The starting design was an 87-residue helical minibinder directed at the nucleoid-associated protein CRN91_06500 from Gammaproteobacteria, and it lay with two long helices against a largely helical site.

The target sequence was: MFKGGMVEMMKKAKQMQEDMESAKQEIKLISCRGESASGAIKVDLNGDYKVTNISIDNSLMDDKEMLEDLLILAINNASNEVSLISKEKLKSVTGGINLPF

The starting binder sequence was: SLRAWKRRQLQRHAARTGAFSQRSVDQMRAIQREIARRARARAARGGLSPEDREEAREDAELAREARAIERQVRRSNRETLREMGLI

Structure prediction before any mutation:
Amino acid sequence: MFKGGMVEMMKKAKQMQEDMESAKQEIKLISCRGESASGAIKVDLNGDYKVTNISIDNSLMDDKEMLEDLLILAINNASNEVSLISKEKLKSVTGGINLPF
Amino acid sequence: SLRAWKRRQLQRHAARTGAFSQRSVDQMRAIQREIARRARARAARGGLSPEDREEAREDAELAREARAIERQVRRSNRETLREMGLI
């Protein structure tokens, strides 16, 4: 490897690290909604997978087991959406290199 | 539990960023190895000319820069893990 190749590799690594830091900050700002029971349960997650809001229709308050099952589904749907958006932001940083998951 | 679920999601996220960090670390280490090889080659040919001294000086600067980038990447990865509560 000649000197010019080493300098270019270091420049690329610096830029990639800066882009990665920027993508991590952008991911923290995303907000995703997962739903179940046709919107009777809505869960909002941010990019750190923190729950920021839960909305539950009153009709579900009489059936604890159904409420718990539908809440799990809504959370999982929101989590999947966060994961998809996070993957896309990180993938754009690498120019399309797939990340291990 | 919700706590365990959140920890698993954050670990997946950290693994994604860790893969990028490792490639950069490997590249910086490769640069350091190449600079060591060049120093041995200079020593084998006497290593005393003004050109040899200039090359050594330039190579030392590149090696310092490569080590600095490697440290920055490792620190950034540790900070990410700390923010996620994984360390």
């Amino acid at each position: 490897m000649f000197k010019g190749g080493m300098v270019e590799m270091m420049k690329k690594a610096k830029q990639m690290q800066e882009d990665m830091e920027s993508a991590k900050q952008e991911i923290k700002l995303i907000s995703c909604r997962g739903e179940s029971a046709s919107g009777a349960i809505k869960v909002d997650l941010n990019g750190d997978y923190k729950v920021t809001n839960i909305s539950i229709d009153n009709s579900l308050m009489d059936d604890k087991e159904m409420l718990e099952d539908l809440l799990i589904l809504a959370i999982n749907n929101a989590s999947n959406e966060v994961s998809l958006i996070s993957k896309e932001k990180l993938k754009s940083v690498t120019g399309g290199i797939n990340l291990p998951f | 539990s919700l706590r365990a679920w959140k920890r698993r999601q954050l670990q997946r996220h950290a693994a994604r960023t860790g893969a990028f960090s490792q490639r950069s670390v490997d590249q910086m280490r490769a640069i350091q190895r190449e600079i060591a090889r060049r120093a041995r080659a200079r020593a084998a040919r006497g290593g005393l000319s003004p050109e040899d001294r200039e090359e050594a000086r330039e190579d030392a600067e590149l090696a310092r820069e490569a080590r600095a980038i490697e440290r920055q990447v490792r620190r950034s990865n540790r900070e990410t893990l700390r923010e996620m509560g994984l360390i």

Binder helix 1 ran the length of the site. Its first turns met target D48, Y49, I75 and S79, its middle met a hydrophobic patch formed by target M20, L90, T94 and the C-terminal loop, and its later turns covered target M6, M9 and M10. Helix 2 shared target M10 and added polar contacts with target K3, Q17, E21, K24 and K28. Each mutant was made from, and compared with, the best design up to that point, called the baseline. All structures and effects on binding described here came from computation rather than experiment.

The mutant Q9L/I31F was far less likely to bind, by the model. In helix 1, binder Q9 had rested against target Y49 and hydrogen-bonded to target S79, while I31 had sat among target M6, M9 and M10. The mutant could not be placed with confidence. Either the loss of the polar amide or crowding by the aromatic ring might have been responsible, but this pair could not distinguish them. The starting design remained the baseline.

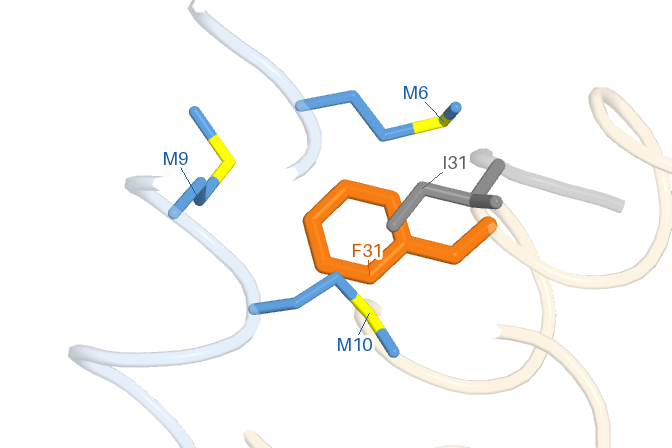
Close-up of I31F with target M6, M9 and M10, showing the old side chain in gray, the new one in orange and the target residues in blue. Each close-up shows one of several predicted models, with close polar atoms joined by dashes; a bond that most other predictions lack is treated as absent in the text.

K6R, near the beginning of helix 1, outperformed the baseline in silico. The lysine had only grazed the target loop of D48, Y49 and K50, whereas the arginine lay against Y49 and K50 and hydrogen-bonded to the backbone of D48. Its longer reach and flat guanidinium group, rich in hydrogen-bond donors, probably suited this exposed backbone. Some packing was lost elsewhere, including that of binder R16 with target L90, but K6R was carried forward.

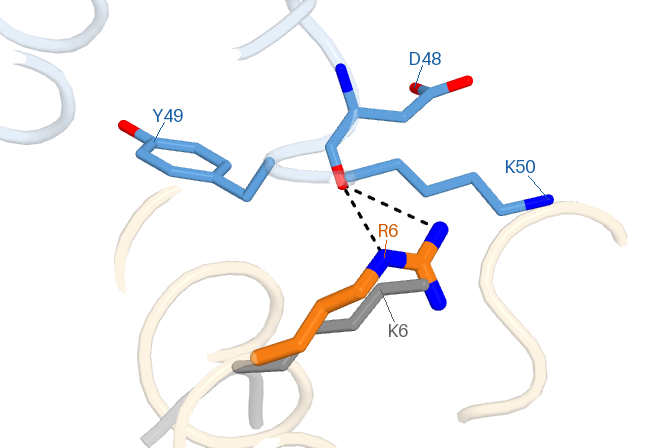
K6R beside target D48, Y49 and K50.

R6Y, at the same position, was expected to hurt greatly. It removed the arginine that had engaged the backbone of target D48 and the neighboring Y49 and K50, and no reliable arrangement of the complex emerged. A rigid, uncharged ring was presumably unable to approach the loop as the flexible, basic side chains had. Arginine was retained.

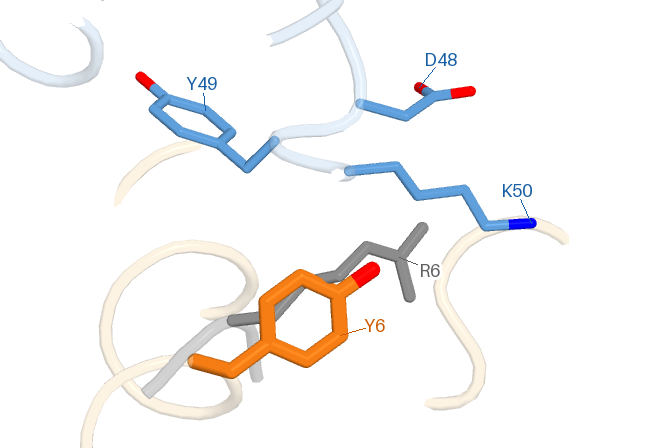
R6Y laid onto the earlier design's pose, with target D48, Y49 and K50.

One turn along helix 1, L10R underperformed in silico. The leucine had simply leaned on target D48, while the arginine formed a salt bridge with it and a hydrogen bond to its backbone. Binder T17 and L62 also regained contact with target K24 and K3, respectively. These apparent gains did not explain the result, although an exposed salt bridge may fail to repay the cost of desolvating and ordering a long side chain. Leucine stayed.

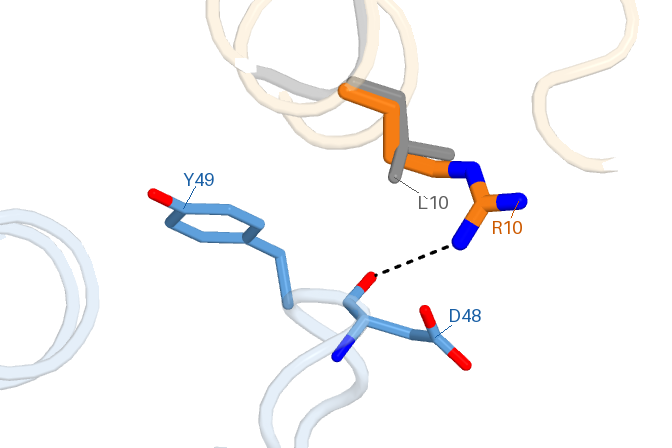
L10R with target D48 and Y49.

E58D, in helix 2, left the predicted likelihood of binding about the same. Aspartate kept both the packing and the salt bridge that glutamate had made with target K3, suggesting that the flexible lysine could accommodate an acid of either length. The mutation was not adopted.

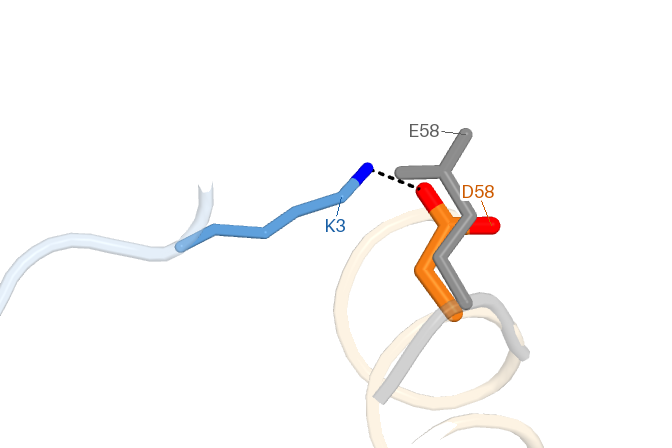
E58D opposite target K3.

By the model, A66W made the design much less likely to bind. The alanine, in helix 2, had made only glancing contact with target M10, and the tryptophan mutant had no dependable position on the target. Because binder M28, I31 and L62 already surrounded that methionine, there was probably too little room for an indole ring. The baseline kept its alanine.

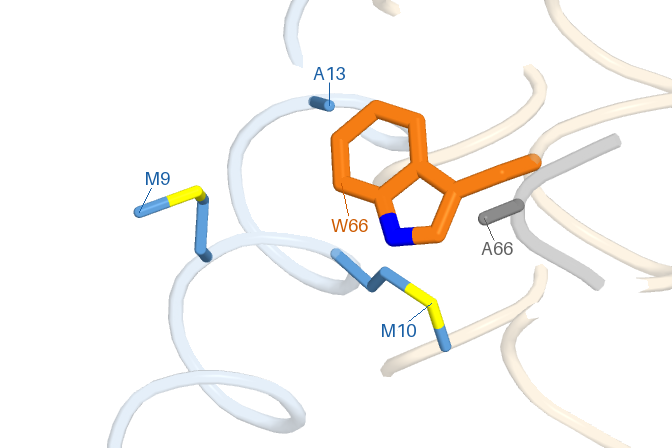
A66W superimposed on the earlier design's pose, with target M9, M10 and A13.

R37K was expected neither to help nor to hurt. Neither side chain made a lasting contact with the target from this position late in helix 1, and the exchange preserved the positive charge. Farther away, binder A15 gained contact with target F101 and binder R6 lost contact with target K50, with no evident net effect. The baseline was unchanged.

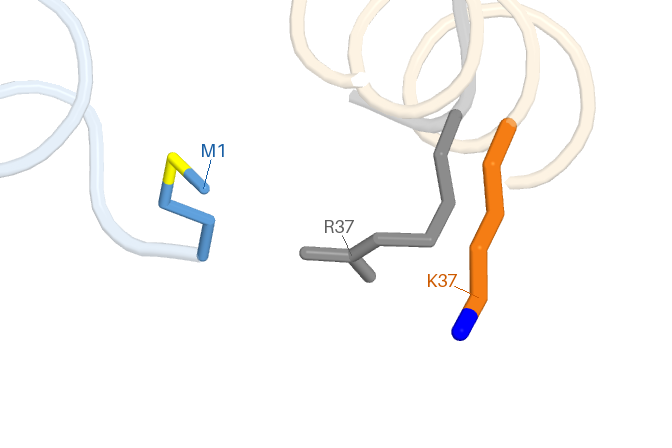
R37K shown with target M1.

In helix 2, V73A performed on a par with the baseline in silico. Valine had rested on target Q17, which alanine scarcely reached. Binder I69 also lost contact with target K14, while binder T17 gained contact with target K24. The packing of a small hydrophobic group against the polar glutamine thus seemed to contribute little. V73A was not carried forward.

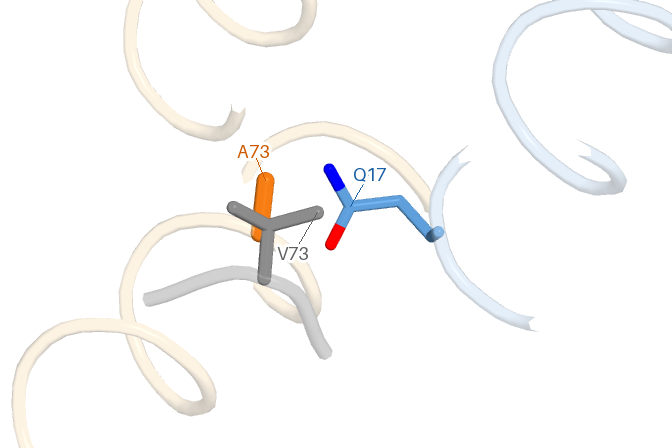
V73A next to target Q17.

The mutant L10M/Q27M was about as likely to bind as the baseline, by the model. Binder M10 kept the leucine's contact with target D48 and extended to Y49. Farther along helix 1, binder M27 lay against target M9 and A13, where the baseline's glutamine had made no persistent contact. The added hydrophobic packing brought no net predicted benefit, perhaps because flexible methionines are costly to immobilize, and neither mutation was kept.

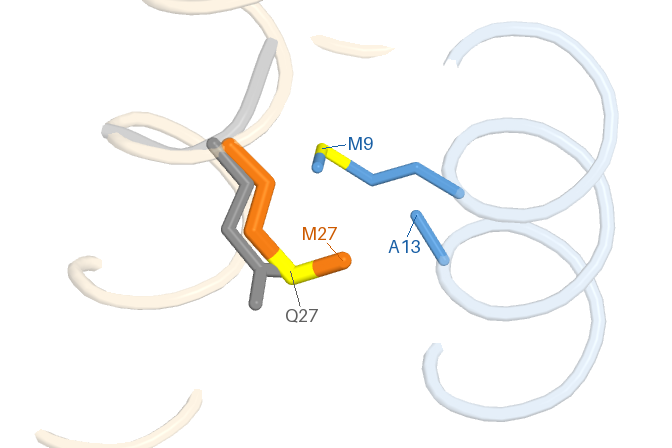
Q27M with target M9 and A13.

I35M, also in helix 1, made no appreciable difference in silico. Methionine covered target M6 as isoleucine had, so either aliphatic shape appeared adequate. Nearby contacts were redistributed: binder D59 gained a salt bridge with target K3, but binder R38 left target M6 and approached the like charge of K3, and binder E34 lost its packing with target M1. Isoleucine remained in the baseline.

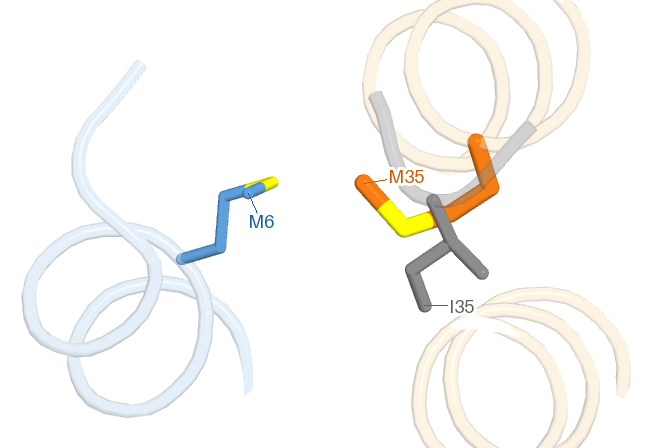
I35M against target M6.

R16A/F20I, in the middle of helix 1, was expected to help. Binder R16 had lain against target K87, and the alanine touched target F101 instead. Binder F20 had contacted target M20, L90 and T94, while the isoleucine gave up L90, kept M20 and T94, and reached M16, V93 and L99. Binder T17 also settled against target M20. A branched aliphatic group may have fitted this hydrophobic patch better than a flat ring, or removing a positive charge near K87 may have helped. This comparison alone could not assign the credit, and both mutations entered the baseline.

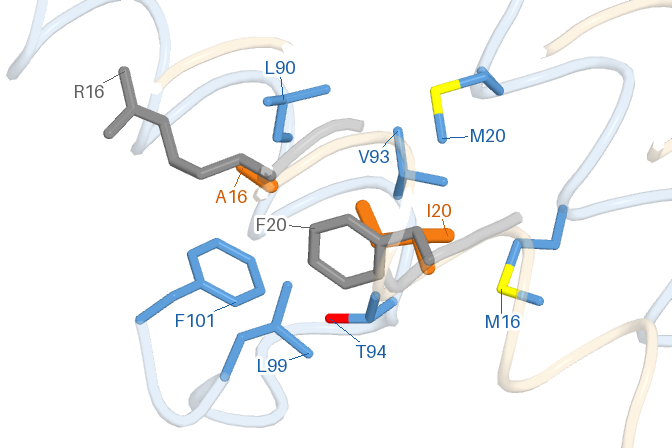
F20I and R16A among target M16, M20, L90, V93, T94, L99 and F101.

The helix 2 mutant L62F/T80E roughly matched the new baseline in silico. Phenylalanine added target M6 and V7 to the leucine's contacts with K3 and M10, although binder E34 lost contact with M6. At binder position 80, a salt bridge with target K24 replaced a hydrogen bond to the same lysine. The mutations may have traded interactions of similar worth or offset each other, and both were set aside.

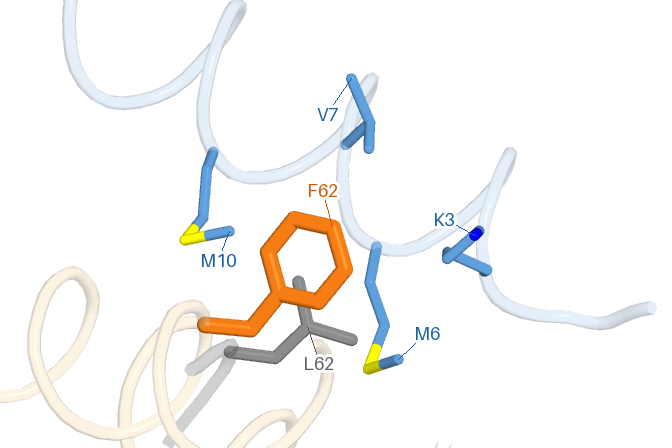
L62F with target K3, M6, V7 and M10.

A16R, which restored the original residue in helix 1, made binding more likely, by the model. Alanine had reached only target F101, whereas arginine lay along K87, L99 and F101. Its long side chain apparently provided enough packing against the C-terminal loop to outweigh the nearby positive charge of K87. The mutant became the baseline. Since it differed from the earlier K6R design only by F20I, the previous gain could now be attributed to the isoleucine rather than to the removal of arginine.

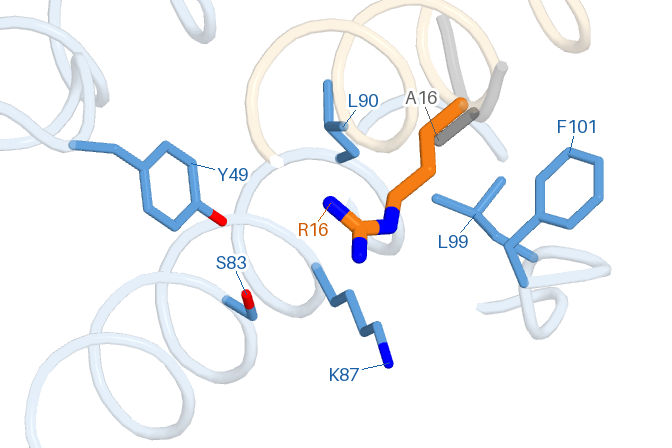
A16R with target Y49, S83, K87, L90, L99 and F101.

S24L was predicted to be essentially neutral. The serine, in helix 1, had just brushed target A13 and M16, and leucine made fuller contact with both and with Q17. The contacts did not reveal why covering more of this target helix gave no advantage. Serine was retained.

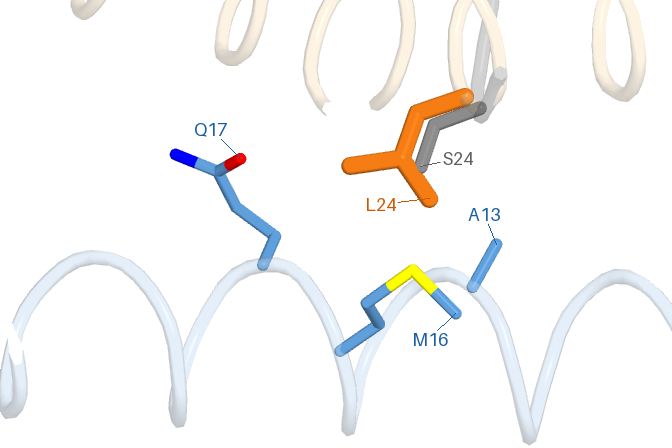
S24L beside target A13, M16 and Q17.

T17I underperformed the baseline by a wide margin in silico. The threonine, in the middle of helix 1, had sat against target M20 and L90, but isoleucine contacted M20, A23 and I27, and the binder shifted on the target. Binder W5 lost target I75 and S79, and binder R6 exchanged its hydrogen bond to the backbone of target D48 for a salt bridge with D44, close to the like charge of target R33. The larger, wholly nonpolar side chain seemed to favor a placement that displaced the beginning of the helix. The mutation was rejected.

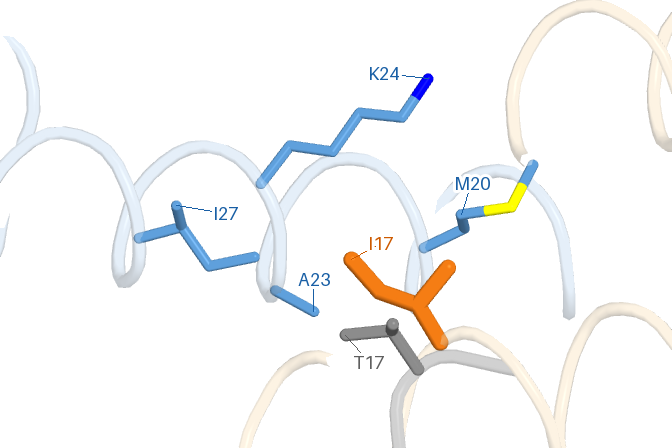
T17I with target M20, A23, K24 and I27, the old binder laid onto the new pose.

Q9L on its own was expected to have little effect on binding. Leucine rested against target Y49 just as glutamine did, and in this baseline the glutamine no longer made its hydrogen bond to target S79. This tolerance pointed to I31F as the likelier cause of the large predicted loss in Q9L/I31F, although the different backgrounds left some doubt. Glutamine was kept.

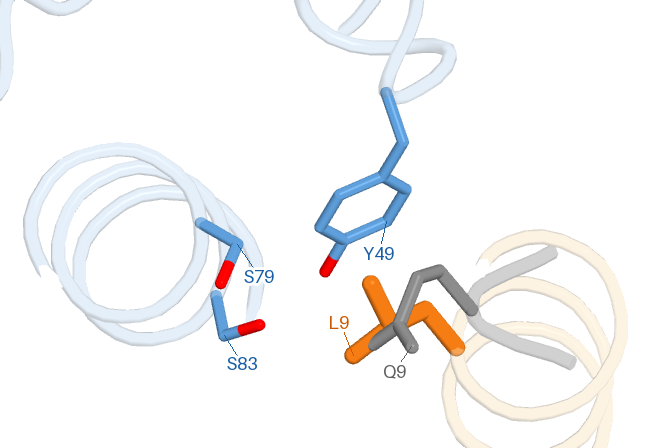
Q9L with target Y49, S79 and S83.

With I69F, in helix 2, the design outperformed the baseline in silico. Isoleucine had contacted target M10 and K14, while phenylalanine lay against K14 and Q17, where its broad face plausibly covered the aliphatic stems of these polar residues. Helix 1 also gained packing, of binder R12 with target F101, T17 with target K24 and A19 with target P100. Binder R16 was no longer close to the charge of target K87, and binder L62 lost contact with target K3. Part of the benefit may therefore have come from small adjustments across the interface. I69F was carried forward.

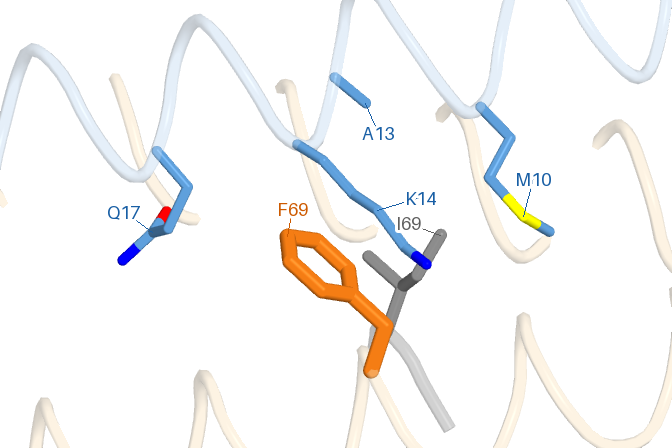
I69F with target M10, A13, K14 and Q17.

The model rated the helix 1 mutant R6S/I31R far less likely to bind. Binder R6 had held the target loop at D48, Y49 and K50, and I31 had nestled among target M6, M9 and M10. No trustworthy complex was obtained for the mutant. Serine was probably too short to reach the loop, and arginine would have brought a charge into a nonpolar cluster, but their separate effects were not resolved. Neither mutation was adopted.

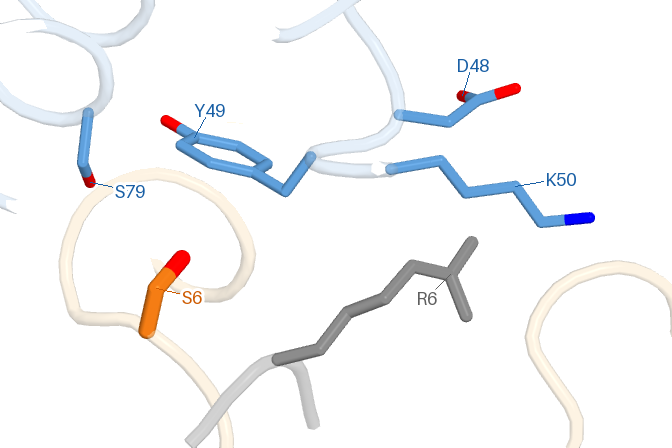
R6S placed on the earlier design's pose, with target D48, Y49, K50 and S79.

The best design of the series was therefore K6R/F20I/I69F, which far outperformed the starting design in silico and had a confidently predicted interface.

Its sequence was: SLRAWRRRQLQRHAARTGAISQRSVDQMRAIQREIARRARARAARGGLSPEDREEAREDAELAREARAFERQVRRSNRETLREMGLI

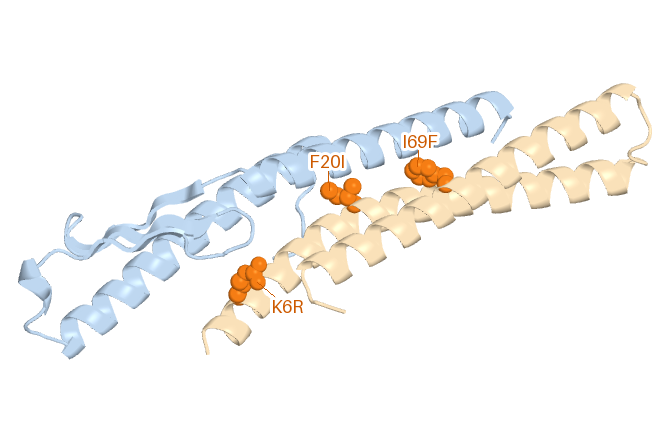
The whole final complex, with the target in pale blue, the binder in pale orange and the side chains that differ from the start as orange spheres.

Taken together, the predictions favored a binder that engaged this target along the whole of helix 1. Arginine was preferred at binder position 6, where it hydrogen-bonded to the backbone of the target's D48 loop, with binder W5 and L10 packing nearby. In the middle of the helix, the model preferred a branched aliphatic residue at position 20 for the patch around target M16, M20, V93 and L99, a long arginine at position 16 against the C-terminal loop, and a small, polar threonine at position 17. Binder M28, I31, I35 and L62 supplied nonpolar cover for the target's N-terminal methionines. On helix 2, the predictions favored an aromatic ring at position 69 over target K14 and Q17, in a design whose acidic E58, E65 and E83 paired with target K3, K14 and K28.

The predictions disfavored tyrosine at binder position 6, arginine at 10, isoleucine at 17 and tryptophan at 66. They also cautioned against aromatic bulk or charge at position 31, although those mutations were seen only in pairs. Extra hydrophobic contact at positions 10, 24, 27 and 62 brought no predicted gain in the mutants examined, so the model appeared to reward the fit of particular side chains more than a general enlargement of the interface.